The target is archaeal elongation factor 1-beta, or a domain of it.

Target sequence: MATVGVIIQVVPGSPDADFDKISEECSKLIKAFAETERVDVKLEPMAFGLKAIKLLFLMEEEKGDLEPLEEQLKKVEGVQNAETIDVRRTIG

Starting nanobody, numbered sequentially along the chain: QVQLQESGGGLVQPGGSLRLSCAASGRTISTDVLSWFRQAPGKEREFVAVAMGRDLMAFYADSVQGRFTVSRDDAKNTVYLQMNSLKPEDTAVYYCAITTGYYGDYSETYWGQGTQVTVSA

Co-folded model of the target and the binder:
């Protein structure tokens, strides 16, 4: 079974967004989708006071398409965009 | 052609620290998935850490979380494992590995030859 590492970038729509709450909600959805207990989260400054939320997780390659997960993340309150920015095999 | 060489292992007392280095040649590793594994005598090789991404995001095994940190020096094409608060159970040969390629493309994993870490009173 091959494992992939995935980084998704979530962009809140306002600098006043509750980044911690958004991170928690997104992590919950990712954990359910990828059947994992862990999501690593990093906040990175963007322009205009916004911060990007990057979420790293591992999943089985066979789980396939990330588009349903991206659509779920876009529905989280305060999220303007969610986009997969990196997918790499781990331990080949 | 790709070669990984670990160094920095040795004998250390419980509670001590070591920094392992994994120098790569034959390719630039800044876009690879970077991993550390270890193998104690009589045991299977076990996961220690995996790191990826431009900003080097990482996961760690539960047994080392909070004590070990992966880092990368792109100028030296080298990966590091900073090991703090070492315990006798951390005694093992430590291996670095890189996995190449994006998802959907050809990928390959390269392993170093290992460096011994021994933690004993």
């Amino acid at each position: 079974m091959a494992t992939v590492g995935v980084i998704i970038q979530v962009v809140p729509g306002s600098p006043d967004a509750d980044f911690d709450k958004i991170s928690e909600e997104c992590s919950k959805l990712i954990k359910a989708f990828a059947e994992t207990e862990r999501v690593d989260v990093k906040l990175e400054p963007m322009a205009f006071g916004l911060k990007a939320i990057k979420l790293l997780f591992l999943m089985e390659e066979e789980k396939g398409d990330l588009e349903p997960l991206e659509e779920q993340l876009k529905k989280v309150e305060g999220v303007q965009n969610a986009e997969t920015i990196d997918v790499r095999r781990t331990i080949g | 052609q790709v070669q990984l060489q670990e160094s920095g292992g040795g004998l250390v007392q419980p509670g001590g620290s070591l920094r392992l280095s994994c120098a790569a040649s034959g390719r630039t590793i800044s876009t690879d998935v970077l991993s550390w594994f270890r193998q104690a005598p009589g045991k299977e090789r076990e996961f220690v850490a995996v790191a990826m991404g431009r900003d080097l995001m990482a996961f760690y095994a539960d047994s080392v979380q909070g004590r070990f940190t992966v880092s990368r020096d792109d100028a030296k094409n080298t990966v590091y494992l900073q090991m703090n608060s070492l315990k006798p159970e951390d005694t093992a040969v430590y291996y670095c590995a890189i996995t190449t390629g994006y998802y959907g493309d050809y990928s390959e994993t390269y392993w170093g030859q290992g460096t011994q870490v021994t933690v004993s009173a």

All structures and binding effects here are computed predictions, and none has been measured.

What happens when the binder's glycine 101 is changed to aspartate? This CDR3 glycine makes a backbone hydrogen bond to target Arg88.

Result: Predicted binding is about the same, and glycine stays. Asp101 rests against Arg88 without the hydrogen bond, while binder Tyr102 and Tyr103 lose packing. Gains and losses may cancel.

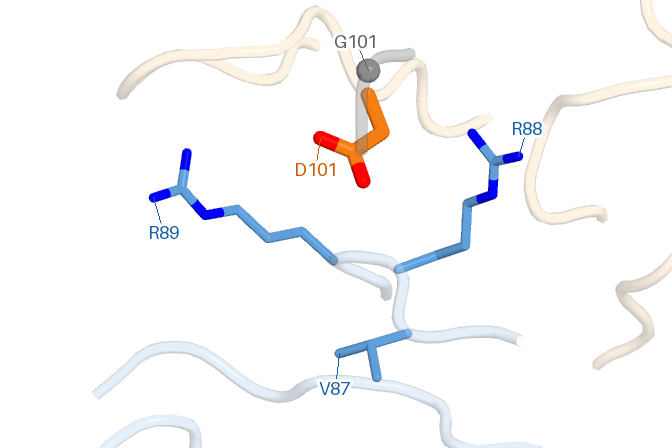
Glycine 101 to aspartate near target Val87, Arg88 and Arg89, with the old residue gray, the new one orange and the target's residues blue. Each close-up shows one of several predicted models, with close polar atoms joined by dashes; the discussion ignores those that don't recur across predictions.

How about serine 35 to threonine in CDR1? The serine only grazes target Ile91.

Result: The design ranks about the same, so serine remains. Thr35 sits more snugly against Ile91, but one extra methyl group apparently adds little.

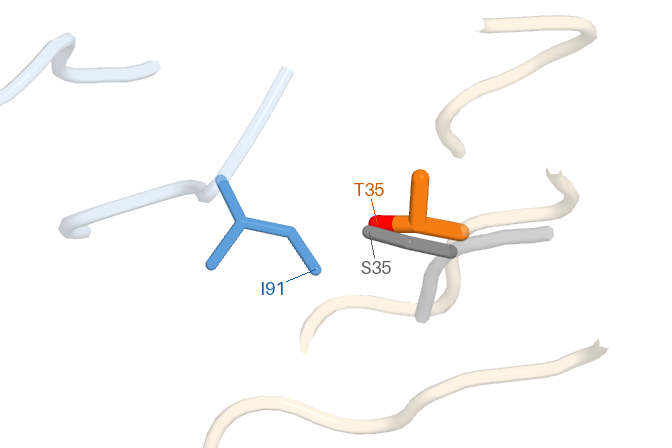
Serine 35 to threonine beside target Ile91.

What does methionine 57 to glutamate do? This CDR2 methionine lies across the target's sheet, touching Ile7, Asp40, Val41, Lys42, Lys54, Leu55 and Leu56.

Result: The variant is a poorer predicted binder and is dropped. It has no reliably modelled binding position, so its contacts are unknown. Burying a charge against target Ile7 and Leu56 is probably costly, even with lysines nearby.

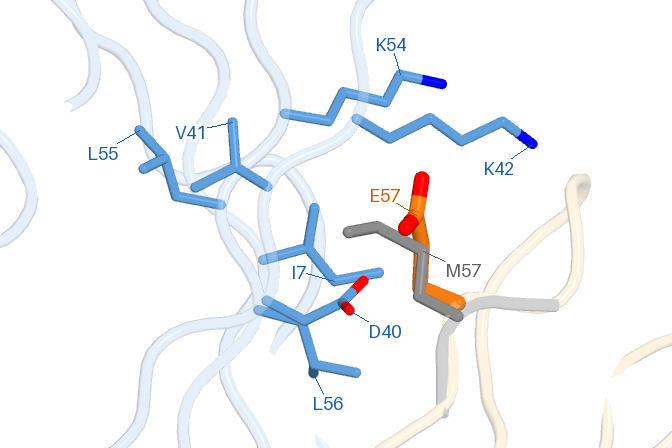
Methionine 57 to glutamate among target residues including Ile7, Lys42, Lys54 and Leu56.

What comes of changing threonine 109 to aspartate in CDR3? The threonine just brushes target Ile91.

Result: Predicted binding is stronger, and this becomes the best design so far. Asp109 settles against Ile91. Elsewhere, binder Gln65 gains a hydrogen bond to target Arg38, and binder Val33 loses contact with target Thr90. A negative charge may suit this stretch of the target, which carries Arg88 and Arg89.

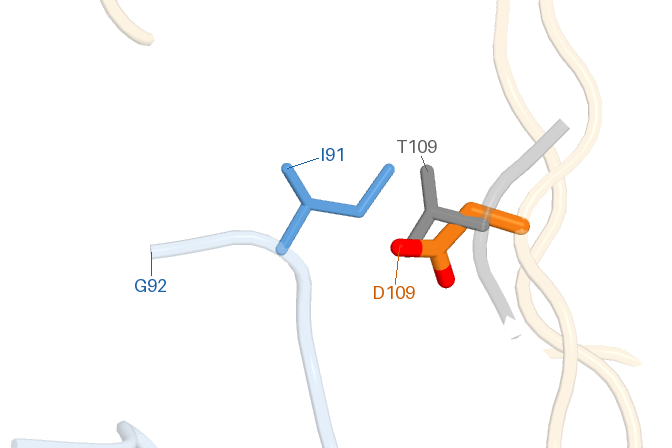
Threonine 109 to aspartate beside target Ile91 and Gly92.

With Asp109 in place, how does valine 50 to tyrosine fare? In the best design so far, this CDR2 valine touches target Leu58.

Result: It ranks worse, and valine is kept. Tyr50 reaches target Gly5 and Thr90 as well as Leu58, but the large ring may crowd a space that fits valine. Touching more residues need not mean fitting better.

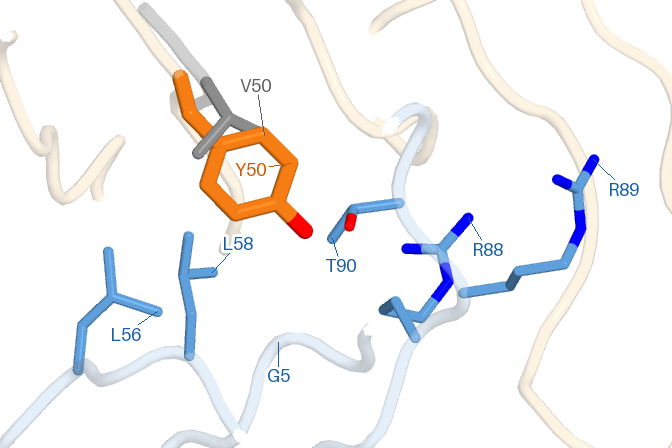
Valine 50 to tyrosine near target residues including Gly5, Leu58 and Thr90.

What about aspartate 109 to methionine? The binder's aspartate currently leans on target Ile91.

Result: Predicted binding is weaker, so Asp109 stays. Methionine also touches Ile91, yet offers no advantage beside this hydrophobic partner. Since aspartate outranks both threonine and methionine, charge is the likely difference.

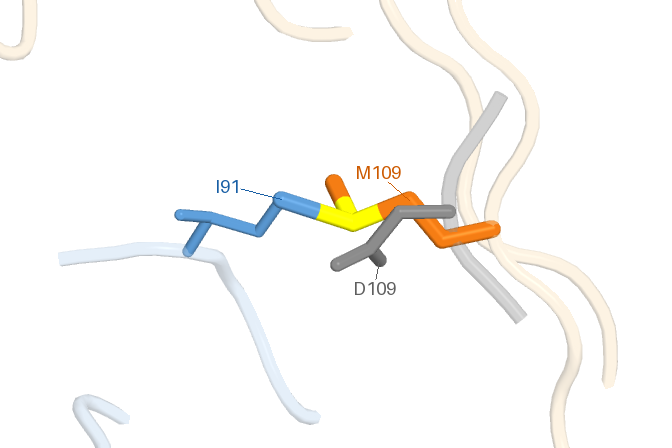
Aspartate 109 to methionine next to target Ile91.

How does the design respond to changing phenylalanine 59 to methionine? The CDR2 ring lies against target Arg38 and Leu58.

Result: This is a better predicted binder, and Met59 joins Asp109 in the best design so far. Methionine keeps the Arg38 contact and meets target Leu56 in place of Leu58. Its flexible chain may follow the sheet more comfortably than a rigid ring.

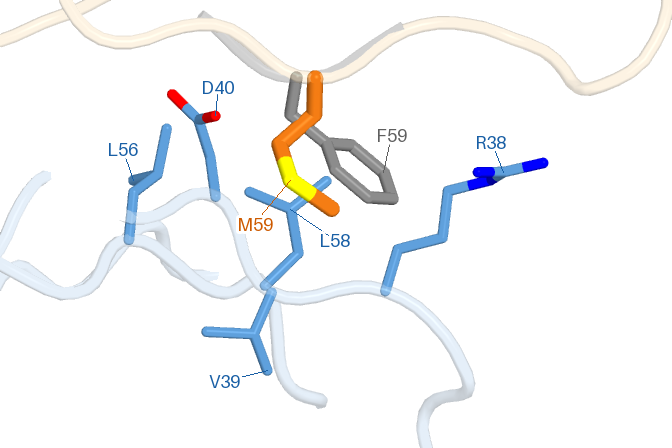
Phenylalanine 59 to methionine near target residues including Arg38, Leu56 and Leu58.

Does changing tyrosine 106 to aspartate matter? This CDR3 tyrosine has no lasting contact with the target.

Result: Predicted binding is essentially unchanged, and tyrosine stays. Aspartate finds no partner either, which suggests that added negative charge helps only where it is suitably placed.

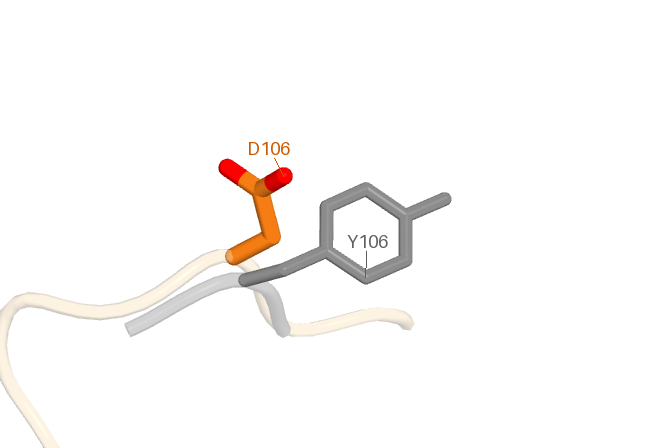
Tyrosine 106 to aspartate, with no target residue close enough to show.

What if the replacement is tyrosine 102 to arginine? The CDR3 tyrosine rests on target Arg88.

Result: The variant ranks about level and is not adopted. Arg102 only skims target Val87 and Arg88, while binder Met59 picks up target Phe57 and Leu58. The ring's contact may be dispensable, or the changes may offset each other.

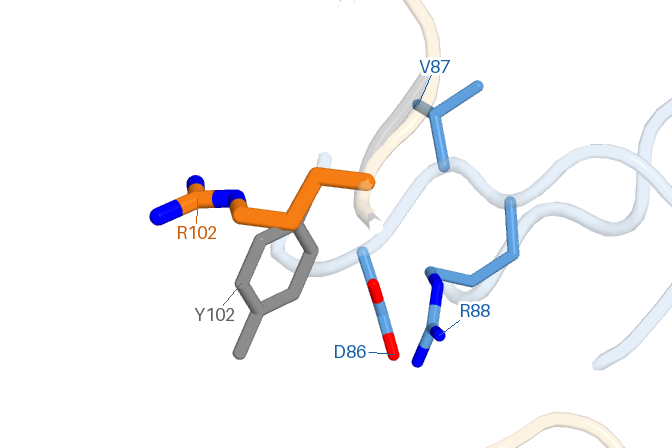
Tyrosine 102 to arginine near target Asp86, Val87 and Arg88.

What follows from changing the binder's leucine 56 to phenylalanine? This CDR2 leucine makes only glancing contact with target Lys42.

Result: The design is predicted to bind worse, so leucine remains. Phe56 finds no stable partner, and nearby contacts shift. Binder Ala58 loses its backbone hydrogen bond to target Asp40, while binder Tyr60 gains one to target Arg38 and binder Met59 adds packing. Binder Tyr103 also leaves target Arg88. The bulkier residue may act indirectly by disturbing CDR2.

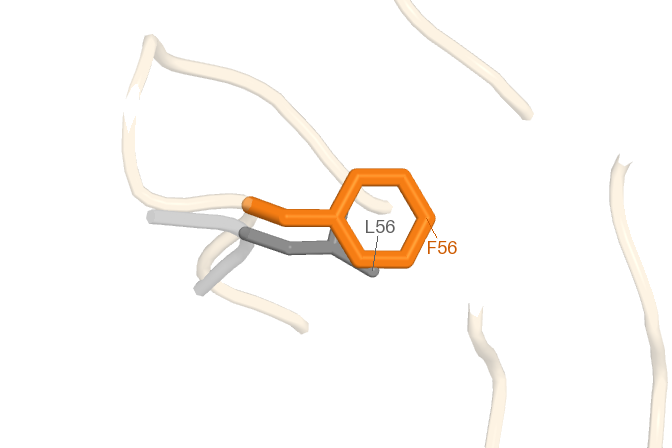
Binder leucine 56 to phenylalanine, with no target residue near enough to draw.

How does methionine 57 to isoleucine compare? The binder's methionine still spans target Ile7, Asp40 through Lys42, and Lys54 through Leu56.

Result: It ranks worse, and methionine is retained. Ile57 keeps target Ile7, Lys42, Lys54 and Leu56 but misses Asp40, Val41 and Leu55. Binder Ala58 loses its bond to Asp40, although binder Asp55 and Met59 gain packing. Taken with the glutamate step, this suggests the site needs both nonpolar character and reach.

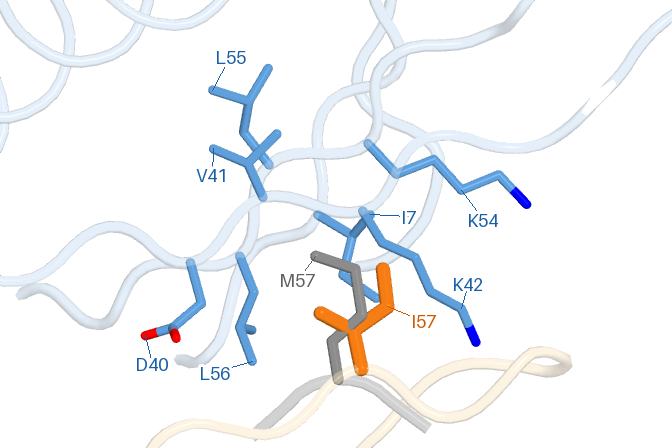
Methionine 57 to isoleucine among target Ile7, Asp40 through Lys42, and Lys54 through Leu56.

And leucine 34 to isoleucine? This CDR1 leucine makes no consistent contact with the target.

Result: Predicted binding holds about steady, and leucine stays. Ile34 also stays out of the interface, which probably explains the indifference, though binder Met59 adds contacts with target Phe57 and Leu58.

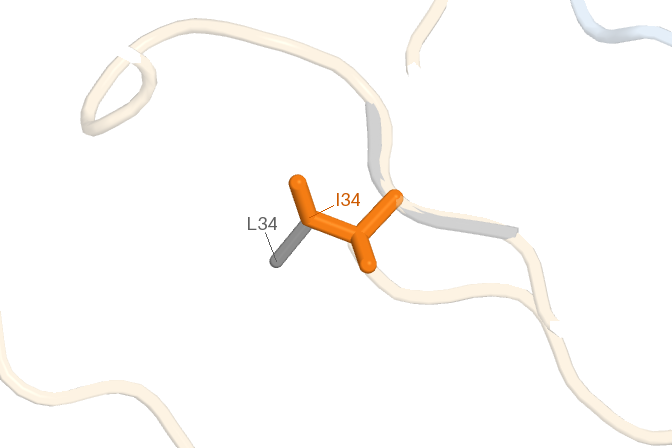
Leucine 34 to isoleucine, with no target residue within drawing range.

What is the effect of threonine 99 to asparagine? The CDR3 threonine sits against target Arg89.

Result: Predicted binding is far weaker, and the replacement is discarded. Asn99 still touches Arg89, but that arginine loses a hydrogen bond from binder Ser107 and a salt bridge from binder Asp109. Binder Tyr103 also slips off target Arg88, and extra packing by binder Met59 does not compensate. Threonine's branched shape may hold CDR3 where its other residues can reach their partners.

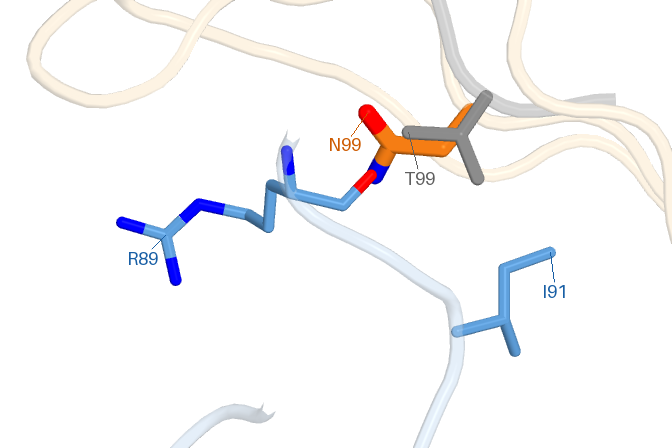
Threonine 99 to asparagine near target Arg89 and Ile91.

What happens with tyrosine 103 to methionine? This CDR3 tyrosine touches target Val4, Glu61, Val87 and Arg88, with a hydrogen bond to Glu61 and a backbone-to-backbone one with Val87.

Result: The variant is a poorer predicted binder, so tyrosine stays. Met103 still touches Val4, Glu61 and Val87 but loses Arg88 and those hydrogen bonds. The binder's Ala58, Ser107 and Asp109 also lose their polar links, despite gains elsewhere such as a backbone bond from binder Gly104 to Glu61. The ring and hydroxyl probably anchor the loop in a way methionine cannot.

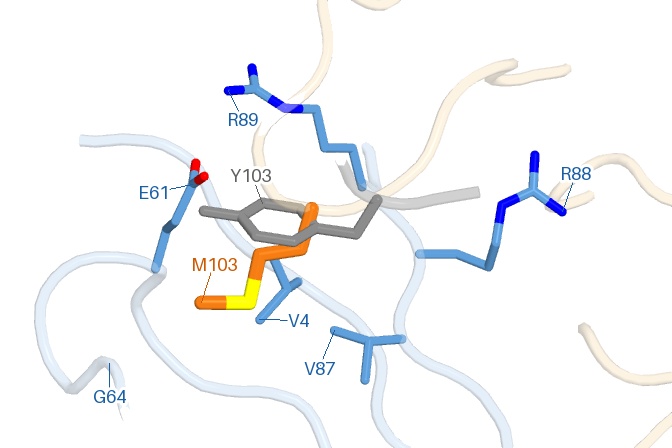
Tyrosine 103 to methionine near target residues including Val4, Glu61, Val87 and Arg88.

How does methionine 52 to glutamate turn out? This CDR2 methionine nestles among target Gly5, Ile7, Leu56, Asp86 and Arg88.

Result: It ranks far worse and is rejected. The variant cannot be placed on the target with confidence. A likely reason is that glutamate brings a charge into a largely nonpolar patch, close to the like-charged Asp86.

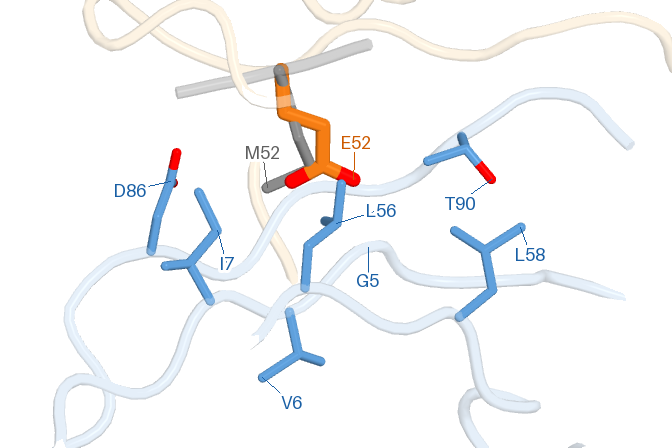
Methionine 52 to glutamate near target residues including Gly5, Ile7, Leu56 and Asp86.

What about glycine 101 to tyrosine? The binder's glycine still makes its backbone hydrogen bond to target Arg88.

Result: The design is predicted to bind worse, and glycine is kept. Tyr101 trades that bond for packing against Arg88. Binder Tyr102 loses Arg88, and binder Tyr103 loses target Val4 and its hydrogen bond to target Glu61. Aspartate caused similar shifts in the starting design without a penalty, so contacts alone do not explain this, though tyrosine's bulk may contribute.

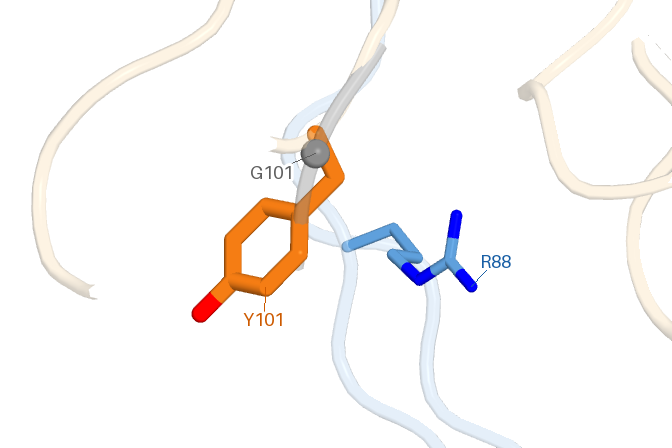
Glycine 101 to tyrosine beside target Arg88.

The best design overall combines threonine 109 to aspartate with phenylalanine 59 to methionine. It is a far better predicted binder than the start, and its interface is modelled with moderate confidence.

Final sequence: QVQLQESGGGLVQPGGSLRLSCAASGRTISTDVLSWFRQAPGKEREFVAVAMGRDLMAMYADSVQGRFTVSRDDAKNTVYLQMNSLKPEDTAVYYCAITTGYYGDYSEDYWGQGTQVTVSA

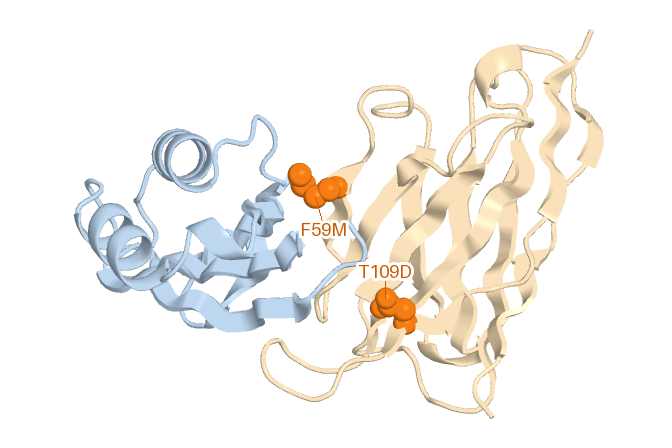
The final complex, with the target pale blue, the binder pale orange, and the replaced side chains, Met59 and Asp109, as orange spheres.

So what does this target want? On its sheet, around Ile7 and Leu56, the predictions favor flexible, nonpolar side chains: the binder's Met52, Met57 and Met59, with a compact Val50 against target Leu58. They disfavor glutamate at binder positions 52 and 57, the shorter reach of isoleucine at 57, and added rings at 50 and 56.

Along the target's Val87 to Ile91 stretch, the predictions favor a CDR3 with a negative charge at 109, where aspartate touches Ile91 and forms a salt bridge with Arg89. They also favor keeping the binder's branched Thr99, the ring and hydroxyl of Tyr103, and a modestly sized residue at 101. Replacements that keep their own contact but break a neighbor's hydrogen bonds or salt bridge are the kind to be wary of here.